The binder covered a surface of the ribosomal N-acetyltransferase YdaF, from Betaproteobacteria, where helices, strands and loops met and presented a mixture of aromatic, proline and charged side chains.

Target sequence: MNPILLDFPDEITTKRLIIRCPRSGDGLAMHEAKTESIQQLRQFPASLPWAMHEPTADDAEIFCRQSHADFMSRSNLNMLVFLKETGQFVGASGLHRIDWEIPKFEIGYWCRTSLHGHGLITEAVSALSQFAFEHLKAKRLEIIADDLNTASWRVAEKAGFELEGILKNERSDPDGTLRNTRIYARTA

Starting binder, a nanobody of 122 residues: QVQLVETGGGLVQPGGSLRLSCTASGYTFDNYIDNWVRQAPGKGLEWLSGINLDSTTIYYVDSVKGRFTISRDNAKNTLYLQMNSLQPDDTAVYFCARSENLEGAAFQRVYWGQGTQVTVSS

Folding the sequences together gives this model.
């Protein structure tokens, strides 16, 4: 079946969160969160190159509108994470590198720095995983992280993902520093 | 094997110009962004400019806007950076980088070239 014909929700509600497809007008909130968080995001240039660009409000709005179009075309399922009670932007989480024939998805995420340490992204990743299994009939979900990015792979473990391997010397930074890559998965 | 090879670096006087080239070979992602990144002596990486496959999305960092121009020739699988009005603080190793175009993902693959030295000095 062509995935553009698949019907599934574009919003997920949890205890504390609304996780939804980006919309026109979301760019300002995303820009503010990226600006607050940019120094922490830039710690991993080999795996988060998008964070290396100087953030602008126009770029964030373009991202939100393009991500909405990608969601509707089923090519990439970016979602934004908001606090349910206040509407505050928390970060992003989504399903990427989609193979609709299996189906298999990679989960990505980041959380604005001021909201770290409250389990919010773990809650979002857990909900997005359940959504992928129930609505998208996923057979495999992956999380891939730099071995040194402890915060990122701790989220995977807390969300019930199993470590399948650590690929040693799998990537290099521009200065020649070798990096290890962790592969986590959940399967159905 | 994916390889990126930079050429065109060298010594130039202040106010001068250089054109850098980066030729890619091997298979990479279908959906990627090509970037120029520099590292000045003793400093961190500075991401200067990027361009997508069909050249419809181009960005520049403020410090190079109006002086540097990114472009590509897809028939030659080659990325370019035209650098004009060079100043001593543009002295750096310049790298090309090819990255997945998955903004918001927690992990994206990046392939790096080995770099080419640009020195701006009288």
């Amino acid at each position: 079946m062509n995935p553009i014909l698949l019907d599934f929700p574009d919003e997920i509600t949890t205890k504390r969160l609304i996780i939804r497809c980006p919309r026109s007008g979301d760019g300002l909130a995303m820009h503010e969160a990226k600006t607050e968080s940019i120094q922490q995001l830039r710690q991993f240039p080999a795996s988060l190159p998008w964070a290396m660009h100087e953030p602008t409000a126009d770029d964030a709005e373009i991202f939100c509108r393009q991500s909405h179009a990608d969601f509707m075309s089923r090519s990439n399922l970016n979602m934004l994470v908001f606090l349910k009670e206040t509407g505050q932007f928390v970060g992003a989480s989504g399903l990427h590198r989609i193979d609709w024939e299996i189906p298999k998805f990679e989960i990505g995420y980041w959380c604005r720095t001021s909201l770290h340490g409250h389990g919010l992204i773990t809650e979002a990743v857990s909900a997005l995983s359940q959504f992928a299994f129930e609505h998208l009939k996923a057979k495999r979900l992956e999380i891939i992280a730099d071995d040194l990015n402890t915060a990122s792979w701790r989220v995977a473990e807390k969300a019930g993902f199993e470590l399948e391997g650590i690929l040693k010397n799998e990537r290099s930074d521009p200065d020649g520093t070798l990096r290890n890559t962790r592969i986590y998965a959940r399967t159905a | 094997q994916v390889q990126l090879v930079e050429t065109g670096g060298g010594l130039v006087q202040p106010g001068g110009s250089l054109r850098l080239s980066c030729t890619a070979s091997g298979y990479t992602f279908d959906n990627y962004i090509d970037n120029w990144v520099r590292q000045a002596p003793g400093k961190g990486l500075e991401w200067l400019s990027g361009i997508n496959l069909d050249s419809t999305t181009i960005y520049y960092v403020d410090s190079v806007k109006g002086r540097f121009t990114i472009s590509r020739d897809n028939a030659k699988n080659t990325l370019y950076l035209q650098m004009n009005s060079l100043q001593p603080d543009d002295t750096a190793v310049y790298f090309c980088a090819r990255s997945e175009n998955l903004e918001g993902a927690a992990f994206q693959r990046v392939y790096w070239g080995q770099g080419t030295q640009v020195t701006v000095s009288s």

Numbering ran sequentially along each chain, with no antibody scheme. The nanobody engaged the target mainly through its CDR3 loop, supported by CDR2 and the framework. All structures and binding effects described here were computed, and none was measured. Each round compared a variant with the baseline, the best design up to that point.

## Round 1: E103R/G104F/A105M

In CDR3, E103 lay against target F63, G104 grazed target W50 and F63, and the A105 backbone hydrogen-bonded to W50. With E103R/G104F/A105M, the binder was predicted to grip the target far better, and this became the baseline.

R103 kept the F63 contact, formed a salt bridge with target D70, and hydrogen-bonded to target Q66 and, through its backbone, N76 and N78. F104 rested on target H96 and R97, while M105 settled among target M30, W50, F63 and W110. Charge pairing and burial of nonpolar surface probably helped, although this round could not divide the credit.

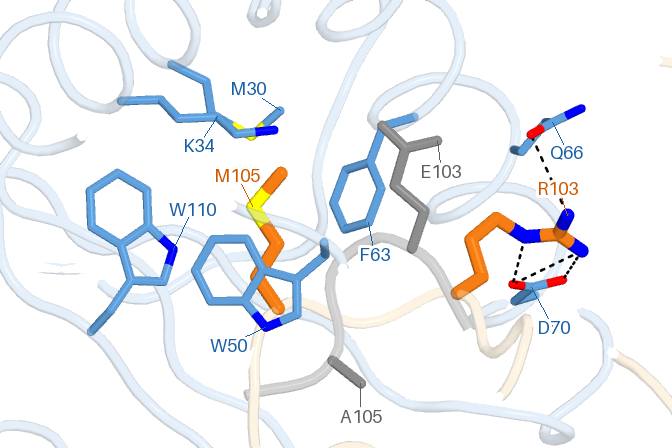
E103R and A105M, with the old binder overlaid on the new pose, old side chains gray, new ones orange, and target residues including W50, F63 and D70 blue. The close-ups each come from a single predicted structure, whose polar contacts are dashed; the discussion ignores those that don't recur across predictions.

## Round 2: F107S/Q108R/V110Y

Binder F107 touched target S47, I144, A145, R171 and T181. Binder Q108 shared a backbone hydrogen bond with S47 and, like V110, contacted target P49. Variant F107S/Q108R/V110Y was modelled as a severely compromised binder and was dropped.

No reliable pose emerged. Removing a large ring while enlarging nearby side chains may have spoiled the fit.

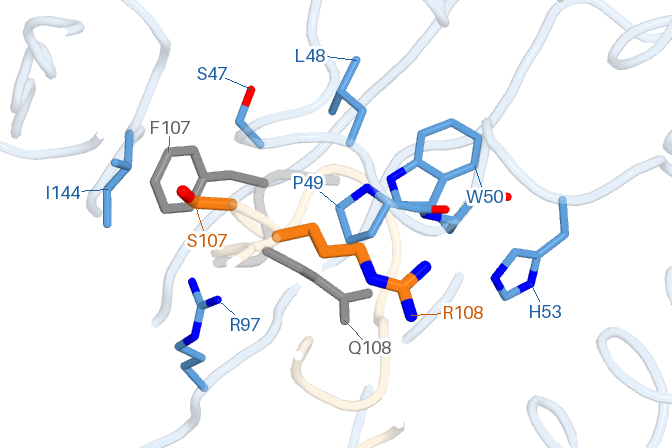
F107S and Q108R, overlaid on the earlier pose, near target S47, P49 and I144.

## Round 3: R103L/F104N

Binder R103 paired with target D70, and F104 lay on target H96 and R97. The R103L/F104N variant was predicted to lose a great deal of affinity, so the baseline stood.

Leucine still touched target F63 and Q66 but made none of arginine's polar bonds. N104 turned toward target K34, W50 and F63, and binder M105 lost target M30, W50 and W110. The damage apparently spread along the loop.

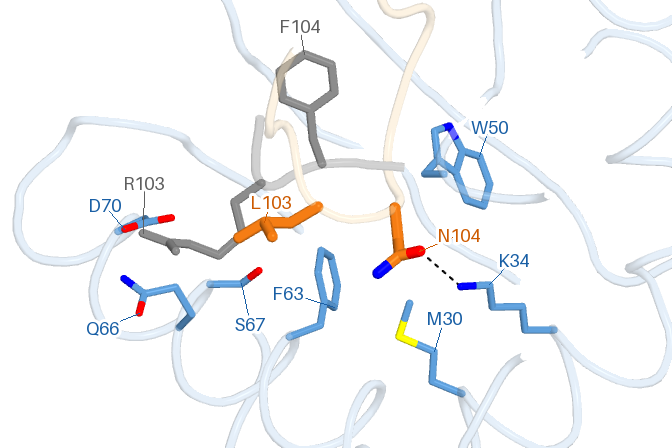
R103L and F104N near target K34, F63, Q66 and D70.

## Round 4: Y59S

In CDR2, Y59 leaned on target H53 and hydrogen-bonded to it. Y59S was flagged in prediction as probably tighter than the baseline and was carried forward.

Serine made no steady contact, and binder N35 lost its own bond to H53. However, framework W112 gained contact with target M52 and a hydrogen bond to the target P45 backbone. Removing the ring may have let the framework settle more closely.

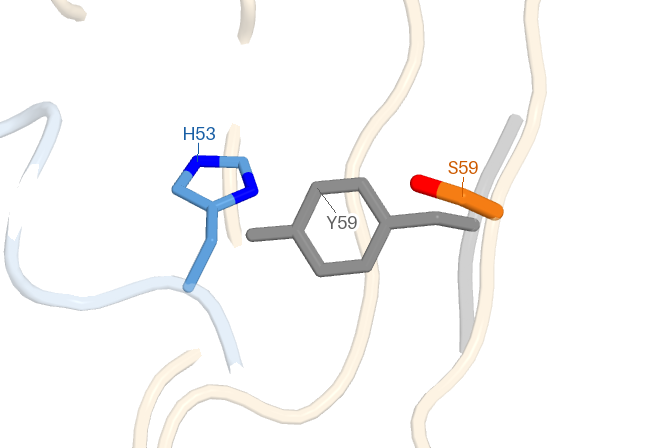
Y59S beside target H53.

## Round 5: R103Y

Binder R103 engaged target Q66, D70, N76 and N78. The computed effect of R103Y on binding was strongly unfavorable, and it was not kept.

Tyrosine touched only target F63, and binder F104 shifted from target H96 and R97 to F63. This single replacement suggested that bulk could not substitute for a long, positive side chain reaching the acidic D70.

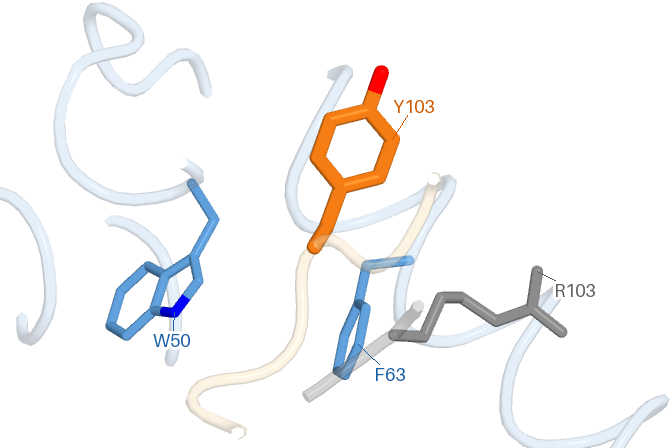
R103Y, with the old binder overlaid on the new pose, near target W50 and F63.

## Round 6: M105A

Binder M105 sat among target M30, K34, W50, F63 and W110. In the model, M105A seemed to hurt binding badly, and methionine stayed.

Alanine made a backbone hydrogen bond with target Y109 but lost the side-chain packing. Its methyl group was probably too short for this largely aromatic pocket, which a flexible methionine could fill.

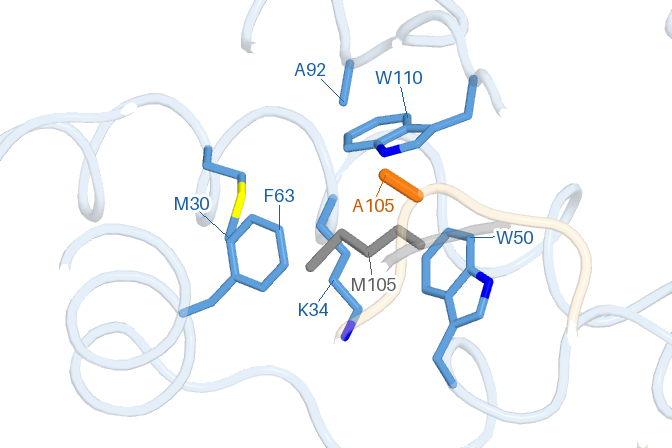
M105A among target M30, W50, F63 and W110.

## Round 7: M105S/Q108N

Binder M105 occupied that pocket, while Q108 lay against target P49 and W50 and bonded through its backbone to target S47 and R171. With M105S/Q108N, the binder was predicted to hold the target far more weakly, and both replacements were discarded.

The complex could not be placed with confidence. A small polar serine probably suited the pocket poorly, but the contribution of Q108N remained unknown.

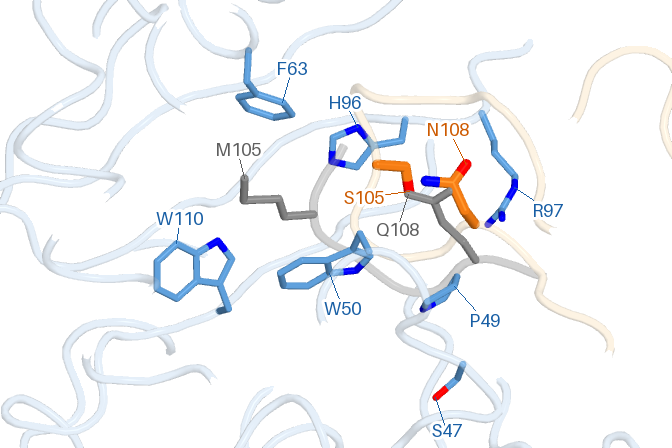
M105S and Q108N, overlaid on the earlier pose, near target P49, W50 and W110.

## Round 8: E100Y/F104L/F107M

All three original binder residues engaged target R97: E100 by a salt bridge, F104 by packing and F107 through its backbone. Variant E100Y/F104L/F107M behaved in the model as a much poorer binder and was set aside.

Its pose was uncertain. Losing both the acid and the ring beside R97 was one plausible cause.

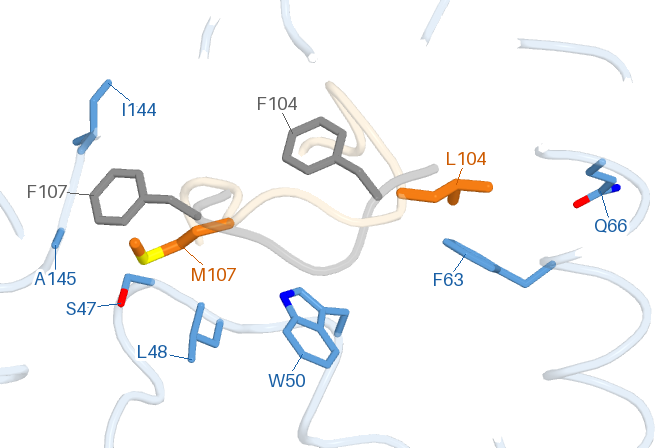
F107M and F104L, overlaid on the earlier pose, near target S47, F63 and I144.

## Round 9: N35S/F107P

N35 in CDR1 only brushed target H53, whereas binder F107 spread over the patch around target I144 and R171. The N35S/F107P variant was predicted to gain affinity and became the baseline.

S35 remained marginal. P107 nestled against target L48 and I144 and preserved the backbone hydrogen bond to target R97. Proline restricts backbone motion and may have steadied the loop, although neither replacement was tested alone.

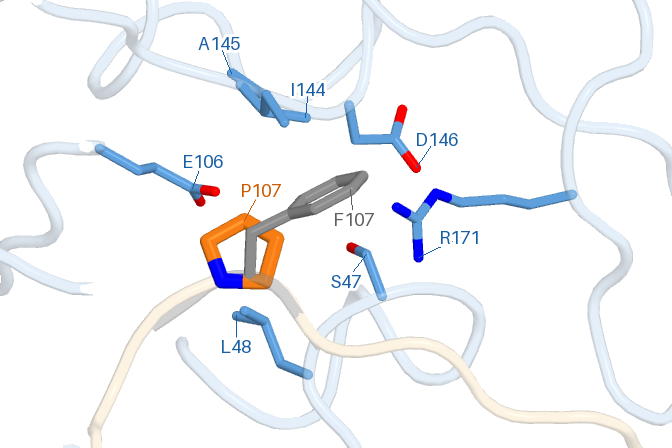
F107P near target L48, I144 and R171.

## Round 10: S99Q/M105E/R109G

Binder S99 touched target P49, M105 filled its pocket, and R109 formed a salt bridge with target E170. The prediction flagged S99Q/M105E/R109G as probably far looser than the baseline, which was retained.

There was no dependable structure to inspect. Placing an acid in a mostly nonpolar pocket and deleting a salt bridge could each have been costly.

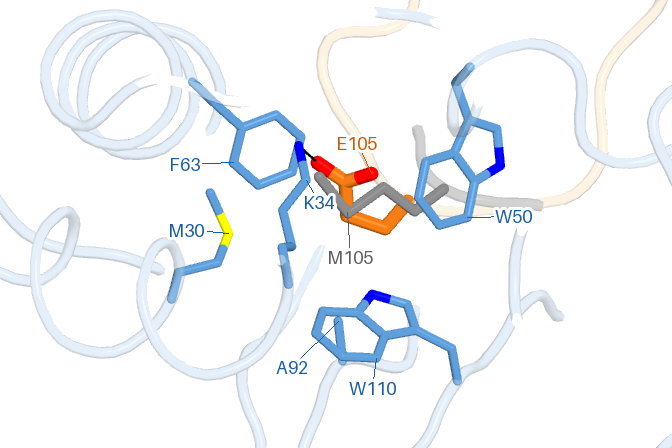
M105E among target M30, K34, W50 and W110.

## Round 11: I33M

I33 in CDR1 made only glancing contact with target H53. The predicted effect of I33M on binding was essentially null, and isoleucine was kept.

Methionine found no lasting partner, which suggested that this position contributed little to the interface.

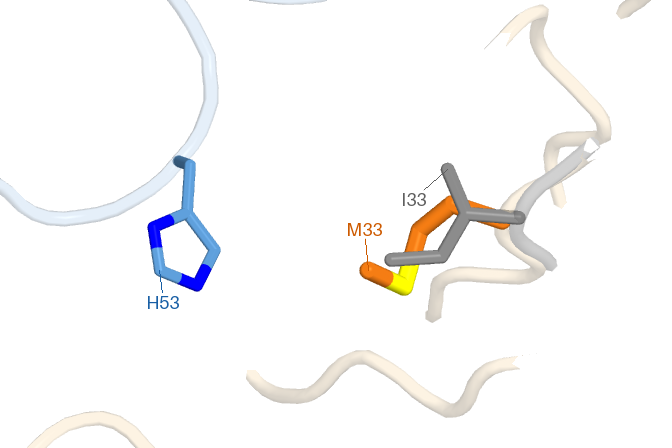
I33M beside target H53.

## Round 12: F104Y/Q108T/R109H

Binder F104 contacted target H96 and R97, Q108 contacted target P49 and W50, and R109 paired with target E170. As modelled, F104Y/Q108T/R109H seemed to hurt binding and was not adopted.

Y104 retained its partners and added a hydrogen bond to the R97 backbone. T108 kept its backbone bonds but lost its packing, H109 lost the salt bridge, and binder M105 moved off target M30 and W50. These losses probably outweighed the new contacts.

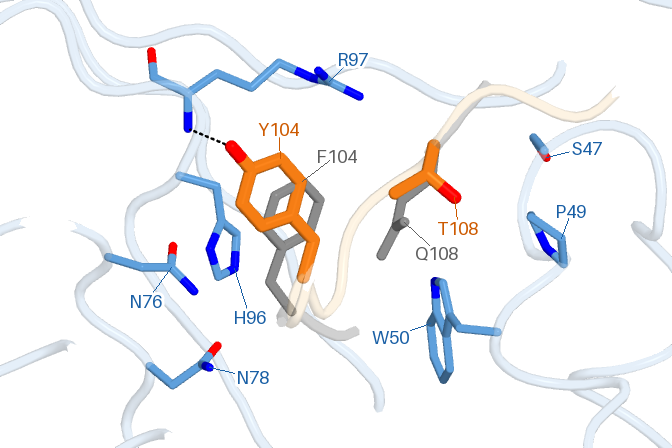
Q108T and F104Y near target P49, W50, H96 and R97.

## Round 13: R103E/M105A

Binder R103 bonded to target Q66 and D70, and M105 lay in the aromatic pocket. With R103E/M105A, which restored two starting residues, the predicted grip was far worse, and the baseline held.

E103 touched only target F63, and A105 scarcely reached the target. Glutamate could not pair with the acidic D70, and binder F104 apparently could not compensate for its altered neighbors.

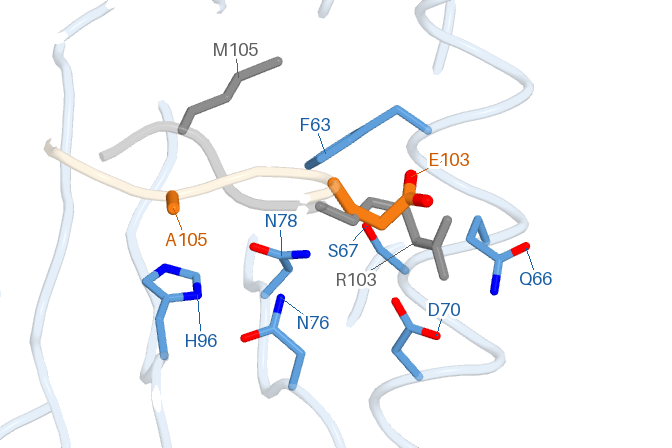
M105A and R103E near target F63, Q66, D70 and H96.

## Round 14: M105V/A106V/P107Y

Binder M105 filled the pocket, the A106 backbone bonded to target W50, and P107 touched target L48 and I144. Variant M105V/A106V/P107Y was computed to be a greatly weakened binder and was dropped.

Both valines lay against target G108 and Y109, and V105 kept only W110 of the target pocket. Y107 added hydrogen bonds to target R171 and T181, but binder R103 lost its bond to target Q66. Valine, though nonpolar, probably lacked methionine's reach.

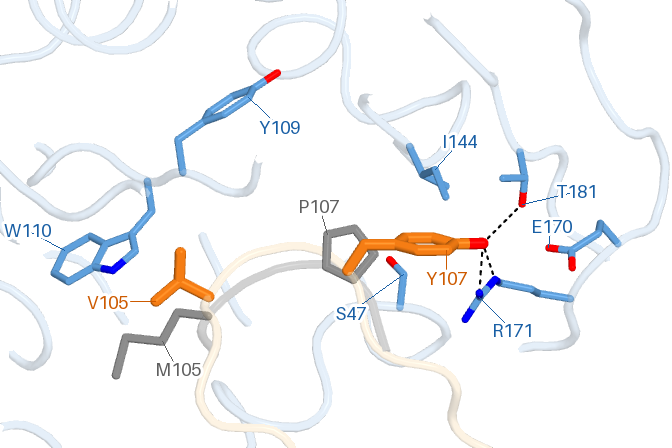
P107Y and M105V near target Y109, W110, R171 and T181.

## Round 15: A106R/P107T

Binder A106 and P107 bonded through their backbones to target W50 and R97, respectively. The A106R/P107T variant was expected to lose much of its affinity and was not kept.

Both bonds survived, but R106 brought a positive charge close to target R97. Binder R103 lost its bonds to target Q66 and N78, and F104 left target H96. Repulsion and the loss of proline's rigidity may have unsettled the loop.

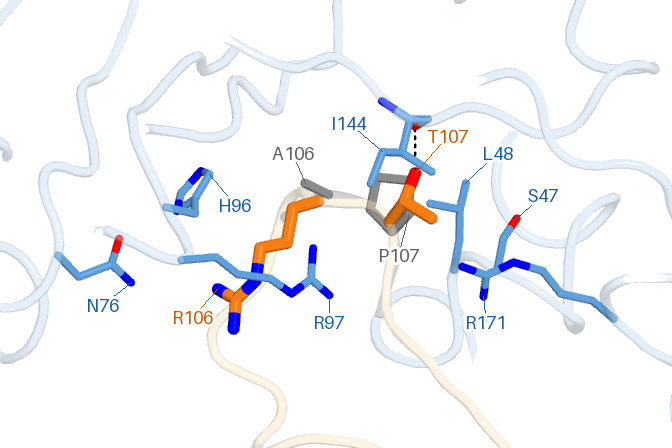
P107T and A106R near target H96, R97 and I144.

## Round 16: R103S/Q108N/R109Q

Binder R103 and R109 paired with target D70 and E170, while Q108 rested on target P49 and W50. The model flagged R103S/Q108N/R109Q as probably much looser than the baseline, which remained in place.

No trustworthy pose was found. Neutral side chains could form neither salt bridge, which offered a likely explanation.

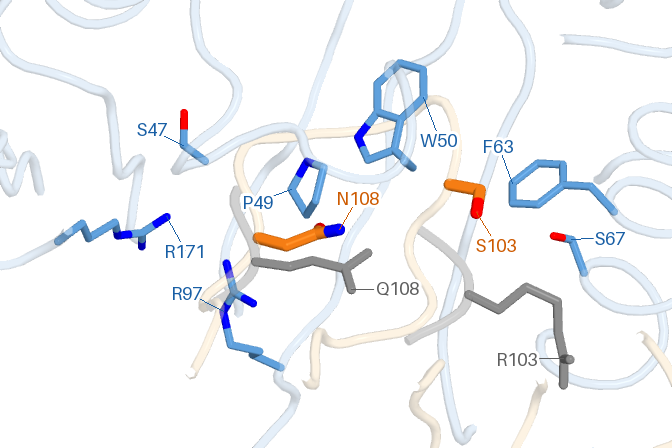
Q108N and R103S, overlaid on the earlier pose, near target P49, W50 and F63.

## The final design

The best design carried N35S/Y59S/E103R/G104F/A105M/F107P, from rounds 1, 4 and 9. It had a confidently modelled interface and was predicted to bind far better than the starting nanobody.

Final sequence: QVQLVETGGGLVQPGGSLRLSCTASGYTFDNYIDSWVRQAPGKGLEWLSGINLDSTTISYVDSVKGRFTISRDNAKNTLYLQMNSLQPDDTAVYFCARSENLRFMAPQRVYWGQGTQVTVSS

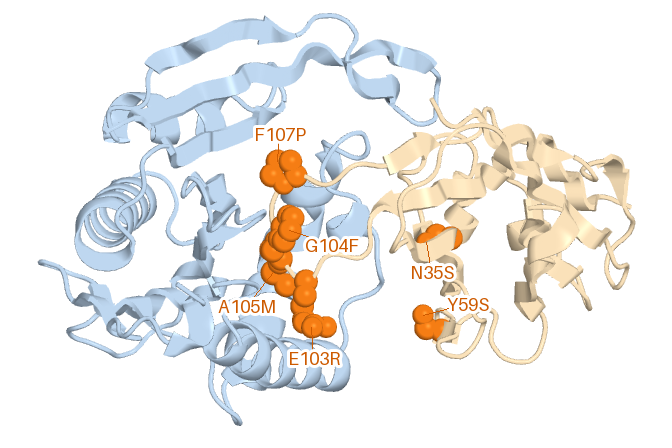
The whole final complex, with the target pale blue, the binder pale orange, and side chains that differ from the start as orange spheres.

The predictions favored an interface carried by CDR3. The clearest preferences, each supported by a single replacement, were arginine at binder position 103, reaching target D70 and Q66, and a long, flexible, nonpolar methionine at 105, filling the pocket around target W50, F63 and W110.

Combined replacements pointed less certainly to phenylalanine at binder position 104, a small alanine at 106, proline at 107 and glutamine at 108. They also supported keeping binder E100 and R109 opposite target R97 and E170. Outside CDR3, serine was favored over tyrosine at binder position 59, while framework L45, F95 and W112 covered target P174.

The predictions argued against removing the positive charge at binder position 103, shortening the side chain at 105 or making it polar, and, more tentatively, placing a positive charge beside target R97.